A tryptophan on one of the target's helices lies within reach of two different loops of the starting nanobody, in a site that mixes aromatic side chains with charged ones. The target is a DNA alkylation repair enzyme from Actinomycetes. Structures and binding effects here come from a predictive model, so they are informed guesses and not measurements.

Target sequence: MSVTGAGTAGEPRSALADEVMGRLTASYAAAADPARAAAARAYMKDVAPFLGIPTPERRVLSRAVLQGTPRPDEDDCTALALRCWRLPEREYHYFAVDYLRRHAGRLSSGFLPVARHLVRTVSWWDTVDLLAAHVVGGLVAADRGLAAEMDVWIADDDLWVVRTALLHQLRHKERTDTARLFAYCLRQSGHGDFFVRKAIGWCLREYAKTDPDAVRDFLERERGRFAPLSVREALKNITARHSGAGARRPAVPHAGPRPPRTV

Starting nanobody: QVQLVESGGGLVQPRGSLRLSCAASGFTFGIYYMSWYRQAPGKEREMVSTINFLSGSTNYSDSVKGRFTISRDNAKNTVYLHMNSLKPEDTAVYYCNADTMYSDPWGQGTQVTVSS

Predicted structure:
Amino acid sequence: MSVTGAGTAGEPRSALADEVMGRLTASYAAAADPARAAAARAYMKDVAPFLGIPTPERRVLSRAVLQGTPRPDEDDCTALALRCWRLPEREYHYFAVDYLRRHAGRLSSGFLPVARHLVRTVSWWDTVDLLAAHVVGGLVAADRGLAAEMDVWIADDDLWVVRTALLHQLRHKERTDTARLFAYCLRQSGHGDFFVRKAIGWCLREYAKTDPDAVRDFLERERGRFAPLSVREALKNITARHSGAGARRPAVPHAGPRPPRTV
Amino acid sequence: QVQLVESGGGLVQPRGSLRLSCAASGFTFGIYYMSWYRQAPGKEREMVSTINFLSGSTNYSDSVKGRFTISRDNAKNTVYLHMNSLKPEDTAVYYCNADTMYSDPWGQGTQVTVSS
Repeated sequence: MSVTGAGTAGEPRSALADEVMGRLTASYAAAADPARAAAARAYMKDVAPFLGIPTPERRVLSRAVLQGTPRPDEDDCTALALRCWRLPEREYHYFAVDYLRRHAGRLSSGFLPVARHLVRTVSWWDTVDLLAAHVVGGLVAADRGLAAEMDVWIADDDLWVVRTALLHQLRHKERTDTARLFAYCLRQSGHGDFFVRKAIGWCLREYAKTDPDAVRDFLERERGRFAPLSVREALKNITARHSGAGARRPAVPHAGPRPPRTV
Repeated sequence: QVQLVESGGGLVQPRGSLRLSCAASGFTFGIYYMSWYRQAPGKEREMVSTINFLSGSTNYSDSVKGRFTISRDNAKNTVYLHMNSLKPEDTAVYYCNADTMYSDPWGQGTQVTVSS
């Protein structure tokens, strides 16, 4: 199914989504807190309005909303996610992402166009990163042929699609396609945007937990092509066993070598 | 943003146990990682353990693997380092660090001393 103009032709019917949306909107609206909403909206740079429900409370409400509901099929997941995304308040988008994360193993490769739509709609790091790591990454892990689609996404003009391609392997560990990981970082090494530069650093940092020597070797060859932010992030958690380059040495200027040693 | 306060340090005998806490306050929604680092006198600061808030995955340095456990509570405001089978070489100031989208603040540190 092609998802174009979300909430229009092509959205599947779902009795489950009808029921859940009724419970969800009633429950979340009752929990709204204007002062917390203002703070959350400001933190997310006004990308969307908020209800003001902190994540722990929101998840308690979500469990109650879903109590007794049957296991969804892919059409149910699609309908629910699209309906949540049409609501303005960000907590509904978080509900949809949590729901998709919970049921990611039930989604086929045919869900990728829906995931792309969600990534590109009311885009910010809070939804995009979860979609990348859990949904898109889960789809690619289950069907490695989707790596060809990630080769298209890394070249997209939408930075959030690019960031998704950079981050989709965050959970793949030993199953990481290292050649693609490094190629994607190089493909976007000249990008000026903070979120792309940060994603380059982050995906390398996470992979370094699995193979720190591969990341060190890559950066020894290529670090001159990357923004300092990307390199600093990539090396943040690499241990110092084989070189000093990977250690979190020097650190914060105010907490330089002296304070950490004496405190 | 985010402020971090460590607690739970102290003097402990070899093979003893200790639990460090790092309480996060401020806008904690955007935390991606929380980590424990340590720095012994005359040594470089080293990573001890990290937990990924996005995936739940944990990581440990080889020197503590099997002895230390990082965990967080359901509220996501506090991270723990459960330290077992402590050795004199674990003596250090232990720092909590959070990574958020815009900053990666540090705590002030808490001293752990394992008597020899």

Numbering runs sequentially along each chain, with no antibody scheme. That tryptophan is the target's Trp125, met by the binder's Tyr32 in CDR1 and by Met101 and Tyr102 in CDR3. Each variant carries one mutation and is compared with the reference, the best design so far, which is initially the starting nanobody.

F29S, in CDR1, is expected to be a weaker binder. Phe29 rests against the target's Met44, Tyr94 and Asp126, whereas serine only grazes Met44 and Trp125. A small polar side chain probably cannot fill the space that the ring occupies.

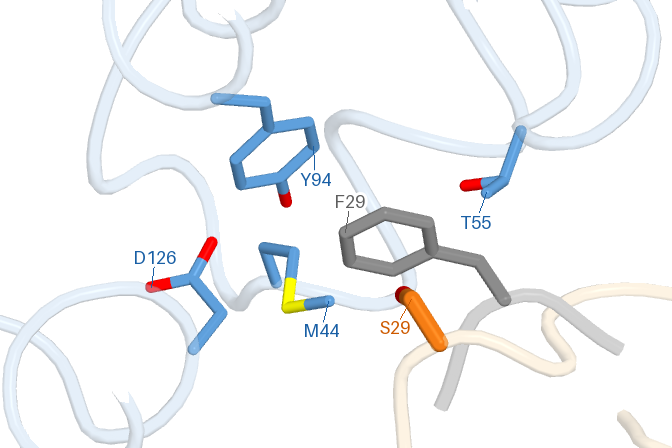
F29S near the target's Met44, Thr55, Tyr94 and Asp126, with the old side chain in gray, the new one in orange and target residues in blue. In every panel, a dashed line is a polar contact in that particular model; the text follows the consensus of the predictions, so the two can differ.

S55P, in CDR2, is a poorer predicted binder. Serine and proline both lie against the target's Arg171, but with proline the nanobody settles into a different position. Proline restricts the backbone and removes its amide hydrogen, which may not suit this loop.

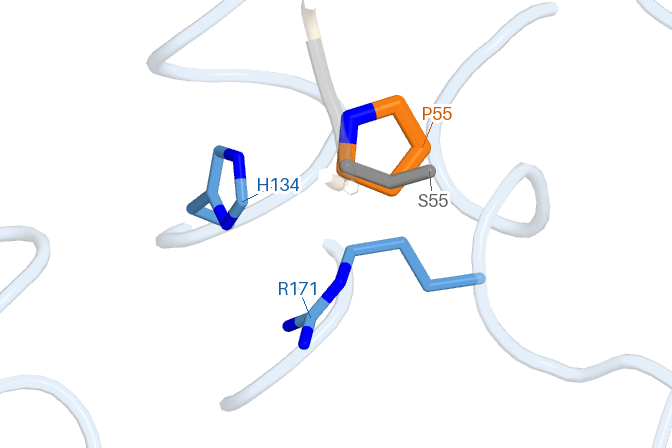
S55P with the target's His134 and Arg171.

N52L, also in CDR2, is predicted to stabilize the complex. Asn52 forms a hydrogen bond with the target's Glu206; leucine gives that up and instead leans on Glu206 and Trp202. Nearby, the binder's Leu54 gains a backbone hydrogen bond to Arg101 and contact with His134 and Arg171. Nonpolar packing and a better-seated loop seem to outweigh the lost bond, and this variant becomes the reference.

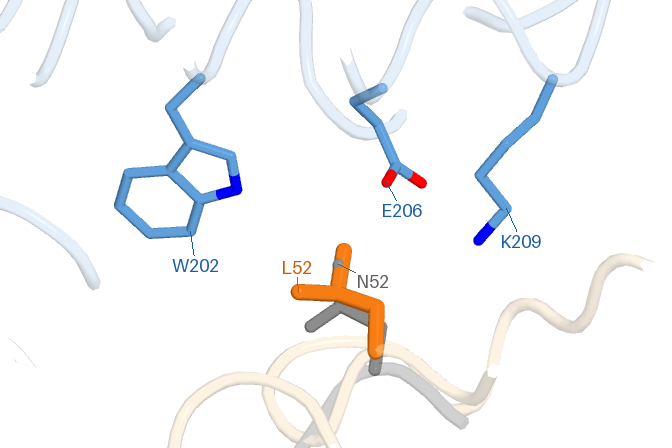
N52L beside the target's Trp202, Glu206 and Lys209.

Y33F, in CDR1, is predicted to be severely damaging. Tyr33 lies against the target's Trp202 and Arg205 and hydrogen-bonds to Trp202 and Glu206. With phenylalanine, the model finds no reliable way to place the binder. Only the hydroxyl has been removed, which suggests that a ring here also needs a hydrogen-bonding group.

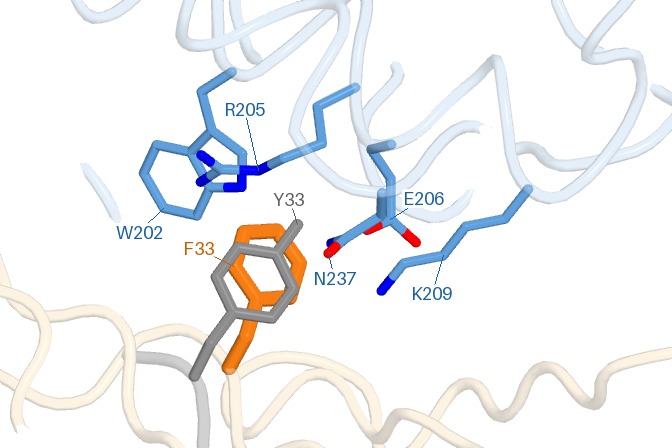
Y33F with the target's Trp202, Arg205, Glu206, Lys209 and Asn237.

L54M, in CDR2, is expected to be a weaker binder. Leu54 nestles among the target's Leu130, Ala133, His134, Arg171 and Trp202, with backbone hydrogen bonds to Arg101 and His134. Methionine keeps much of this and reaches Asp129, but loses His134 and Arg171. The binder's Leu52, Ser55 and Ser57 lose contacts too, and although its Asp104 gains a salt bridge to Arg232, it also nears the like-charged Glu233. The longer, unbranched side chain appears to unsettle the loop.

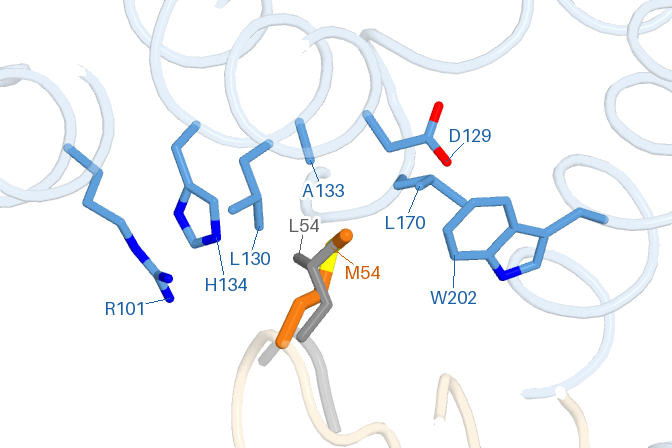
L54M among the target's Arg101, Asp129, Leu130, Ala133, His134, Leu170 and Trp202.

Y102L, in CDR3, is predicted to destabilize the complex greatly. Tyr102 sits against the target's Lys45 and hydrogen-bonds to Trp125, while the leucine variant yields no trustworthy bound arrangement. Leucine has neither the flat ring nor the hydroxyl, so either loss could be responsible.

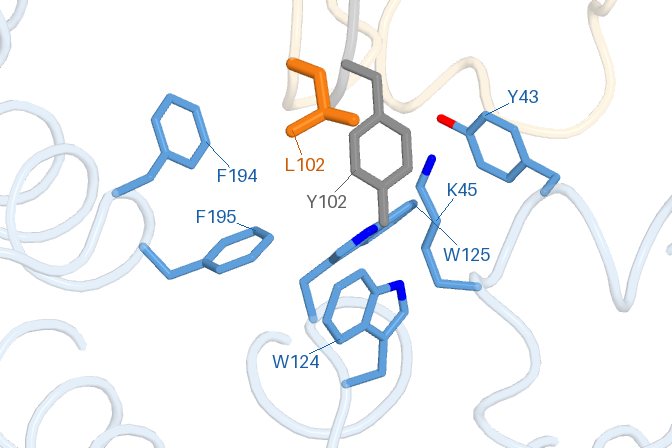
Y102L near the target's Tyr43, Lys45, Trp124, Trp125, Phe194 and Phe195.

F53L, in CDR2, is a better predicted binder. Neither phenylalanine nor leucine touches the target consistently, so the contacts do not explain the gain; an indirect effect on loop shape is one possibility. The reference now carries N52L/F53L.

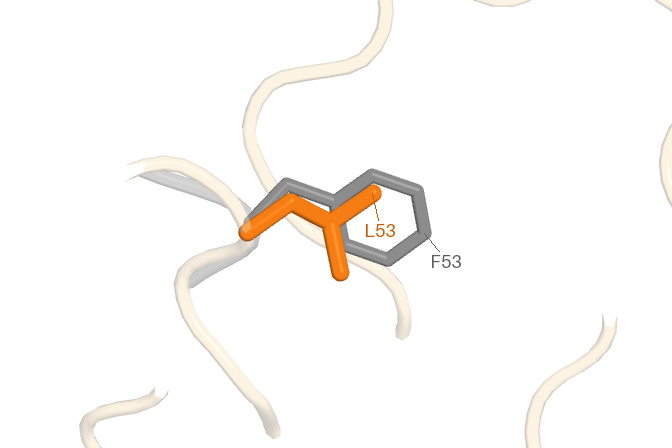
F53L, with no target residue close enough to be drawn.

L54I is predicted to destabilize the complex. In the current reference, the binder's Leu54 contacts Ala133, His134, Arg171 and Trp202, and its backbone hydrogen-bonds to His134. Isoleucine touches just Leu130 and His134, without that bond. It is the same size as leucine but branches closer to the backbone, so, taken with the methionine result, shape seems to matter here beyond hydrophobicity.

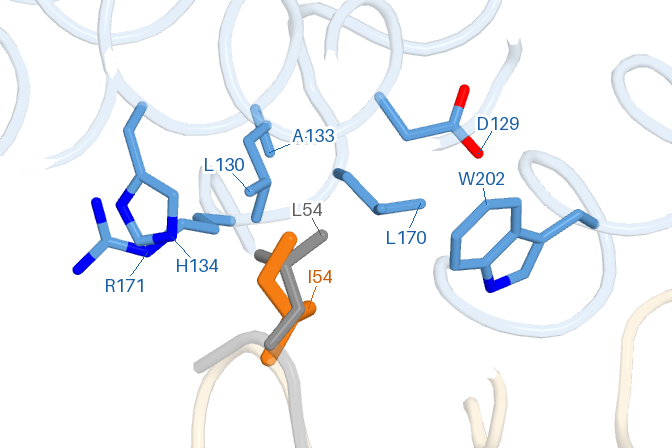
L54I among the target's Asp129, Leu130, Ala133, His134, Leu170, Arg171 and Trp202.

F27Y, in CDR1, is predicted to be tolerated, with little change either way. Phe27 covers the target's Ala40, Tyr43 and Met44, while tyrosine lies against Ala39 and Tyr43. The added hydroxyl finds no hydrogen-bond partner and brings no evident benefit, so the reference keeps phenylalanine.

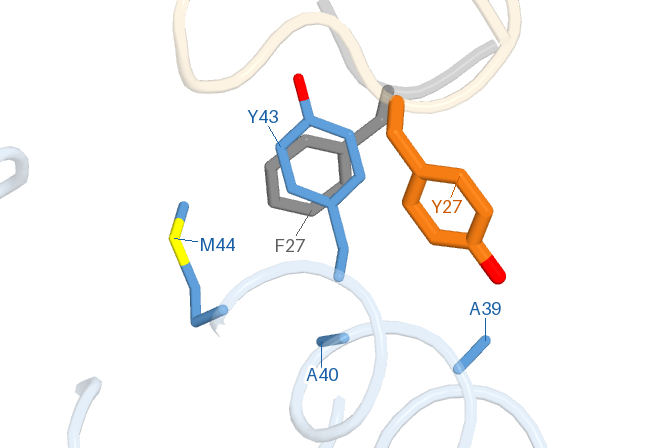
F27Y beside the target's Ala39, Ala40, Tyr43 and Met44.

Y102R is expected to be a much weaker binder. Arginine reaches the target's Tyr43, but it loses tyrosine's hydrogen bond to Trp125 and brings a positive charge close to Lys45. Repulsion may add to the cost, though the leucine result suggests that losing tyrosine is harmful even without it.

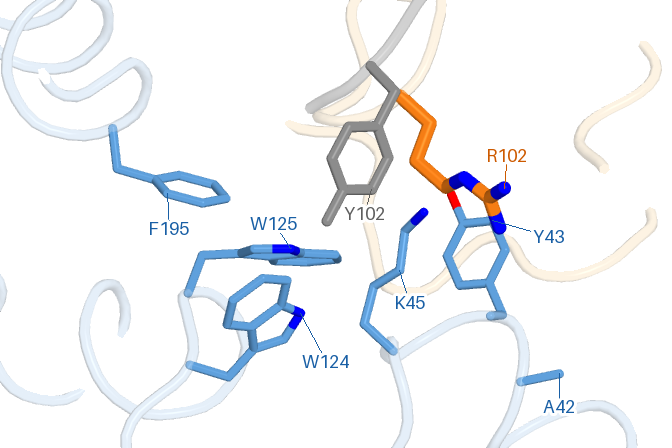
Y102R with the target's Ala42, Tyr43, Lys45, Trp124, Trp125 and Phe195.

M101G, in CDR3, is a far poorer predicted binder. Met101 fits against an aromatic cluster formed by the target's Trp125, Phe194 and Phe195, a good match for a flexible, sulfur-containing side chain. With glycine, no dependable binding position emerges. The mutation presumably leaves that cluster uncovered and may loosen the loop as well.

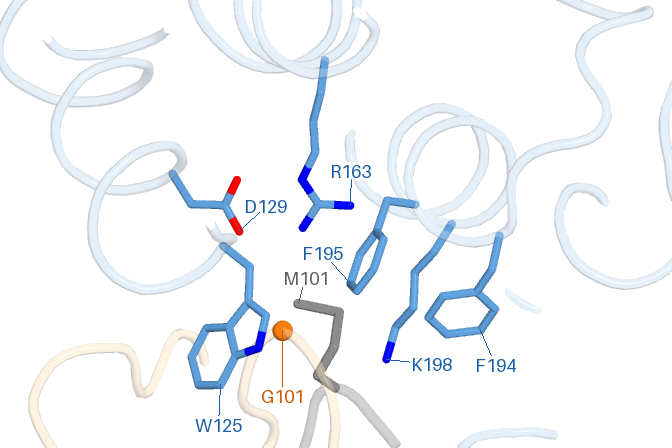
M101G near the target's Trp125, Asp129, Arg163, Phe194, Phe195 and Lys198.

Y102I is predicted to be very damaging. Tyrosine's contacts with the target's Lys45 and Trp125 disappear, isoleucine makes no lasting ones of its own, and the binder shifts on the target. As with leucine, an aliphatic side chain seems a poor substitute for a polar aromatic one.

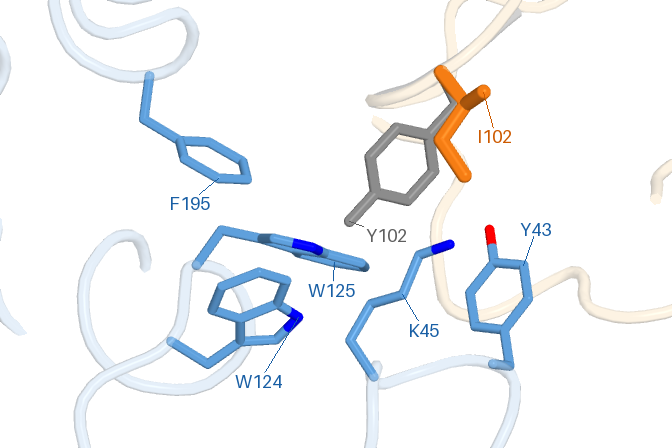
Y102I with the target's Tyr43, Lys45, Trp124, Trp125 and Phe195.

Y102G is predicted to destabilize the complex sharply. Glycine has no consistent contact where tyrosine met Lys45 and Trp125, and the losses spread: the binder's Met101 leaves Phe194, and its Leu54 leaves Arg171. Since small, branched and charged replacements all fare badly, Tyr102 probably helps hold the wider interface in place.

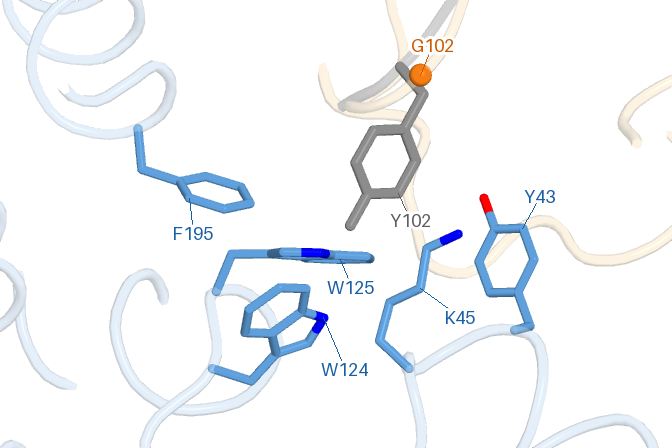
Y102G with the target's Tyr43, Lys45, Trp124, Trp125 and Phe195.

Y33W is expected to be a stronger binder. Tryptophan drops tyrosine's hydrogen bond to the target's Trp202, but still lies against Trp202 and Arg205 and still hydrogen-bonds to Glu206. Elsewhere, the binder's Met47, Met101 and Tyr102 gain packing with Asn237, Trp202 and Trp125, respectively. In exchange, Leu52 comes away from Trp202, Leu54 stops packing against His134, and Ser57 loses a hydrogen bond to Lys209.

Tyrosine and tryptophan can both donate a hydrogen bond and phenylalanine cannot, so the bond to Glu206 is likely the important one, with the larger ring perhaps improving the fit. Y33W joins N52L/F53L in the reference.

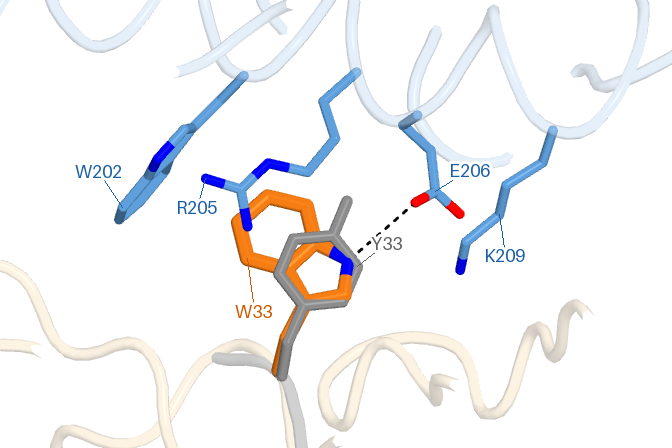
Y33W beside the target's Trp202, Arg205, Glu206 and Lys209.

F27V is predicted to be tolerated, leaving binding about the same. Valine keeps contact with the target's Tyr43 but not with Ala40 or Met44, and the binder's Phe29 loses touch with the target's Thr55. Together with F27Y, this suggests that the exact packing at position 27 contributes little. The reference is unchanged.

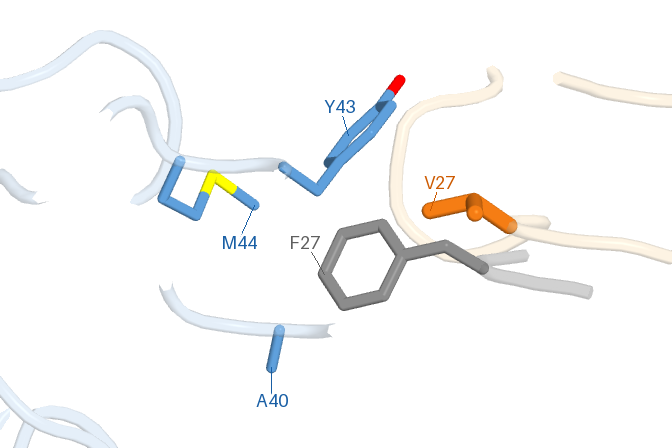
F27V with the target's Ala40, Tyr43 and Met44.

Y32Q, in CDR1, is a much poorer predicted binder. Tyr32 lies against the target's Trp125, Asp129 and Trp202 and hydrogen-bonds to Asp129. With glutamine, the model cannot settle on a convincing complex. Glutamine can form hydrogen bonds too, but probably lacks the reach and broad, flat surface needed to engage both tryptophans.

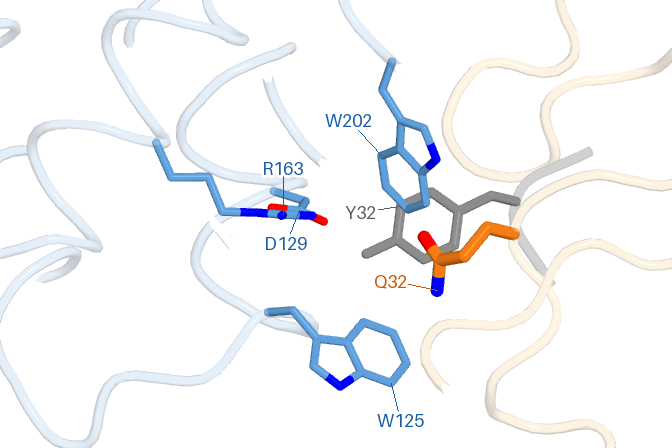
Y32Q near the target's Trp125, Asp129, Arg163 and Trp202.

The best design overall is Y33W/N52L/F53L. It is expected to be a much stronger binder than the starting nanobody, and its interface is modelled with confidence.

Final nanobody: QVQLVESGGGLVQPRGSLRLSCAASGFTFGIYWMSWYRQAPGKEREMVSTILLLSGSTNYSDSVKGRFTISRDNAKNTVYLHMNSLKPEDTAVYYCNADTMYSDPWGQGTQVTVSS

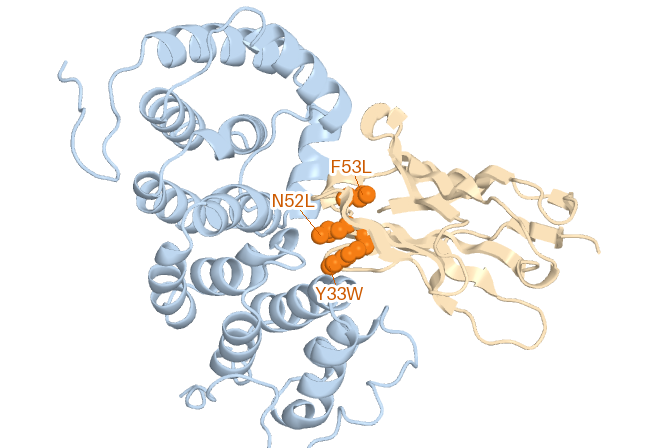
The whole final complex, with the target in pale blue, the binder in pale orange and the side chains that differ from the start as orange spheres.

For this target, the predictions favor a binder built around positions 32, 33, 101 and 102, which engage the target's Trp125 and Trp202. Position 32 wants an aromatic ring that can hydrogen-bond to Asp129, and position 33 one that can donate to Glu206, with tryptophan preferred over tyrosine. Methionine suits position 101, against Phe194 and Phe195, and tyrosine outdoes every replacement tried at 102, beside Lys45 and Trp125.

Around this core, the model prefers phenylalanine at 29 and leucine at 52, 53 and 54, while position 27 accepts phenylalanine, tyrosine or valine. The binder's Asp99 and Asp104 form salt bridges with the target's Lys236, and Asp99 with Arg205, but their contribution is untested. The predictions argue against shrinking the core side chains or Phe29, removing the hydrogen-bond donor at 33, placing a positive charge next to Lys45, putting proline at 55, and assuming that any hydrophobic residue will do at 54.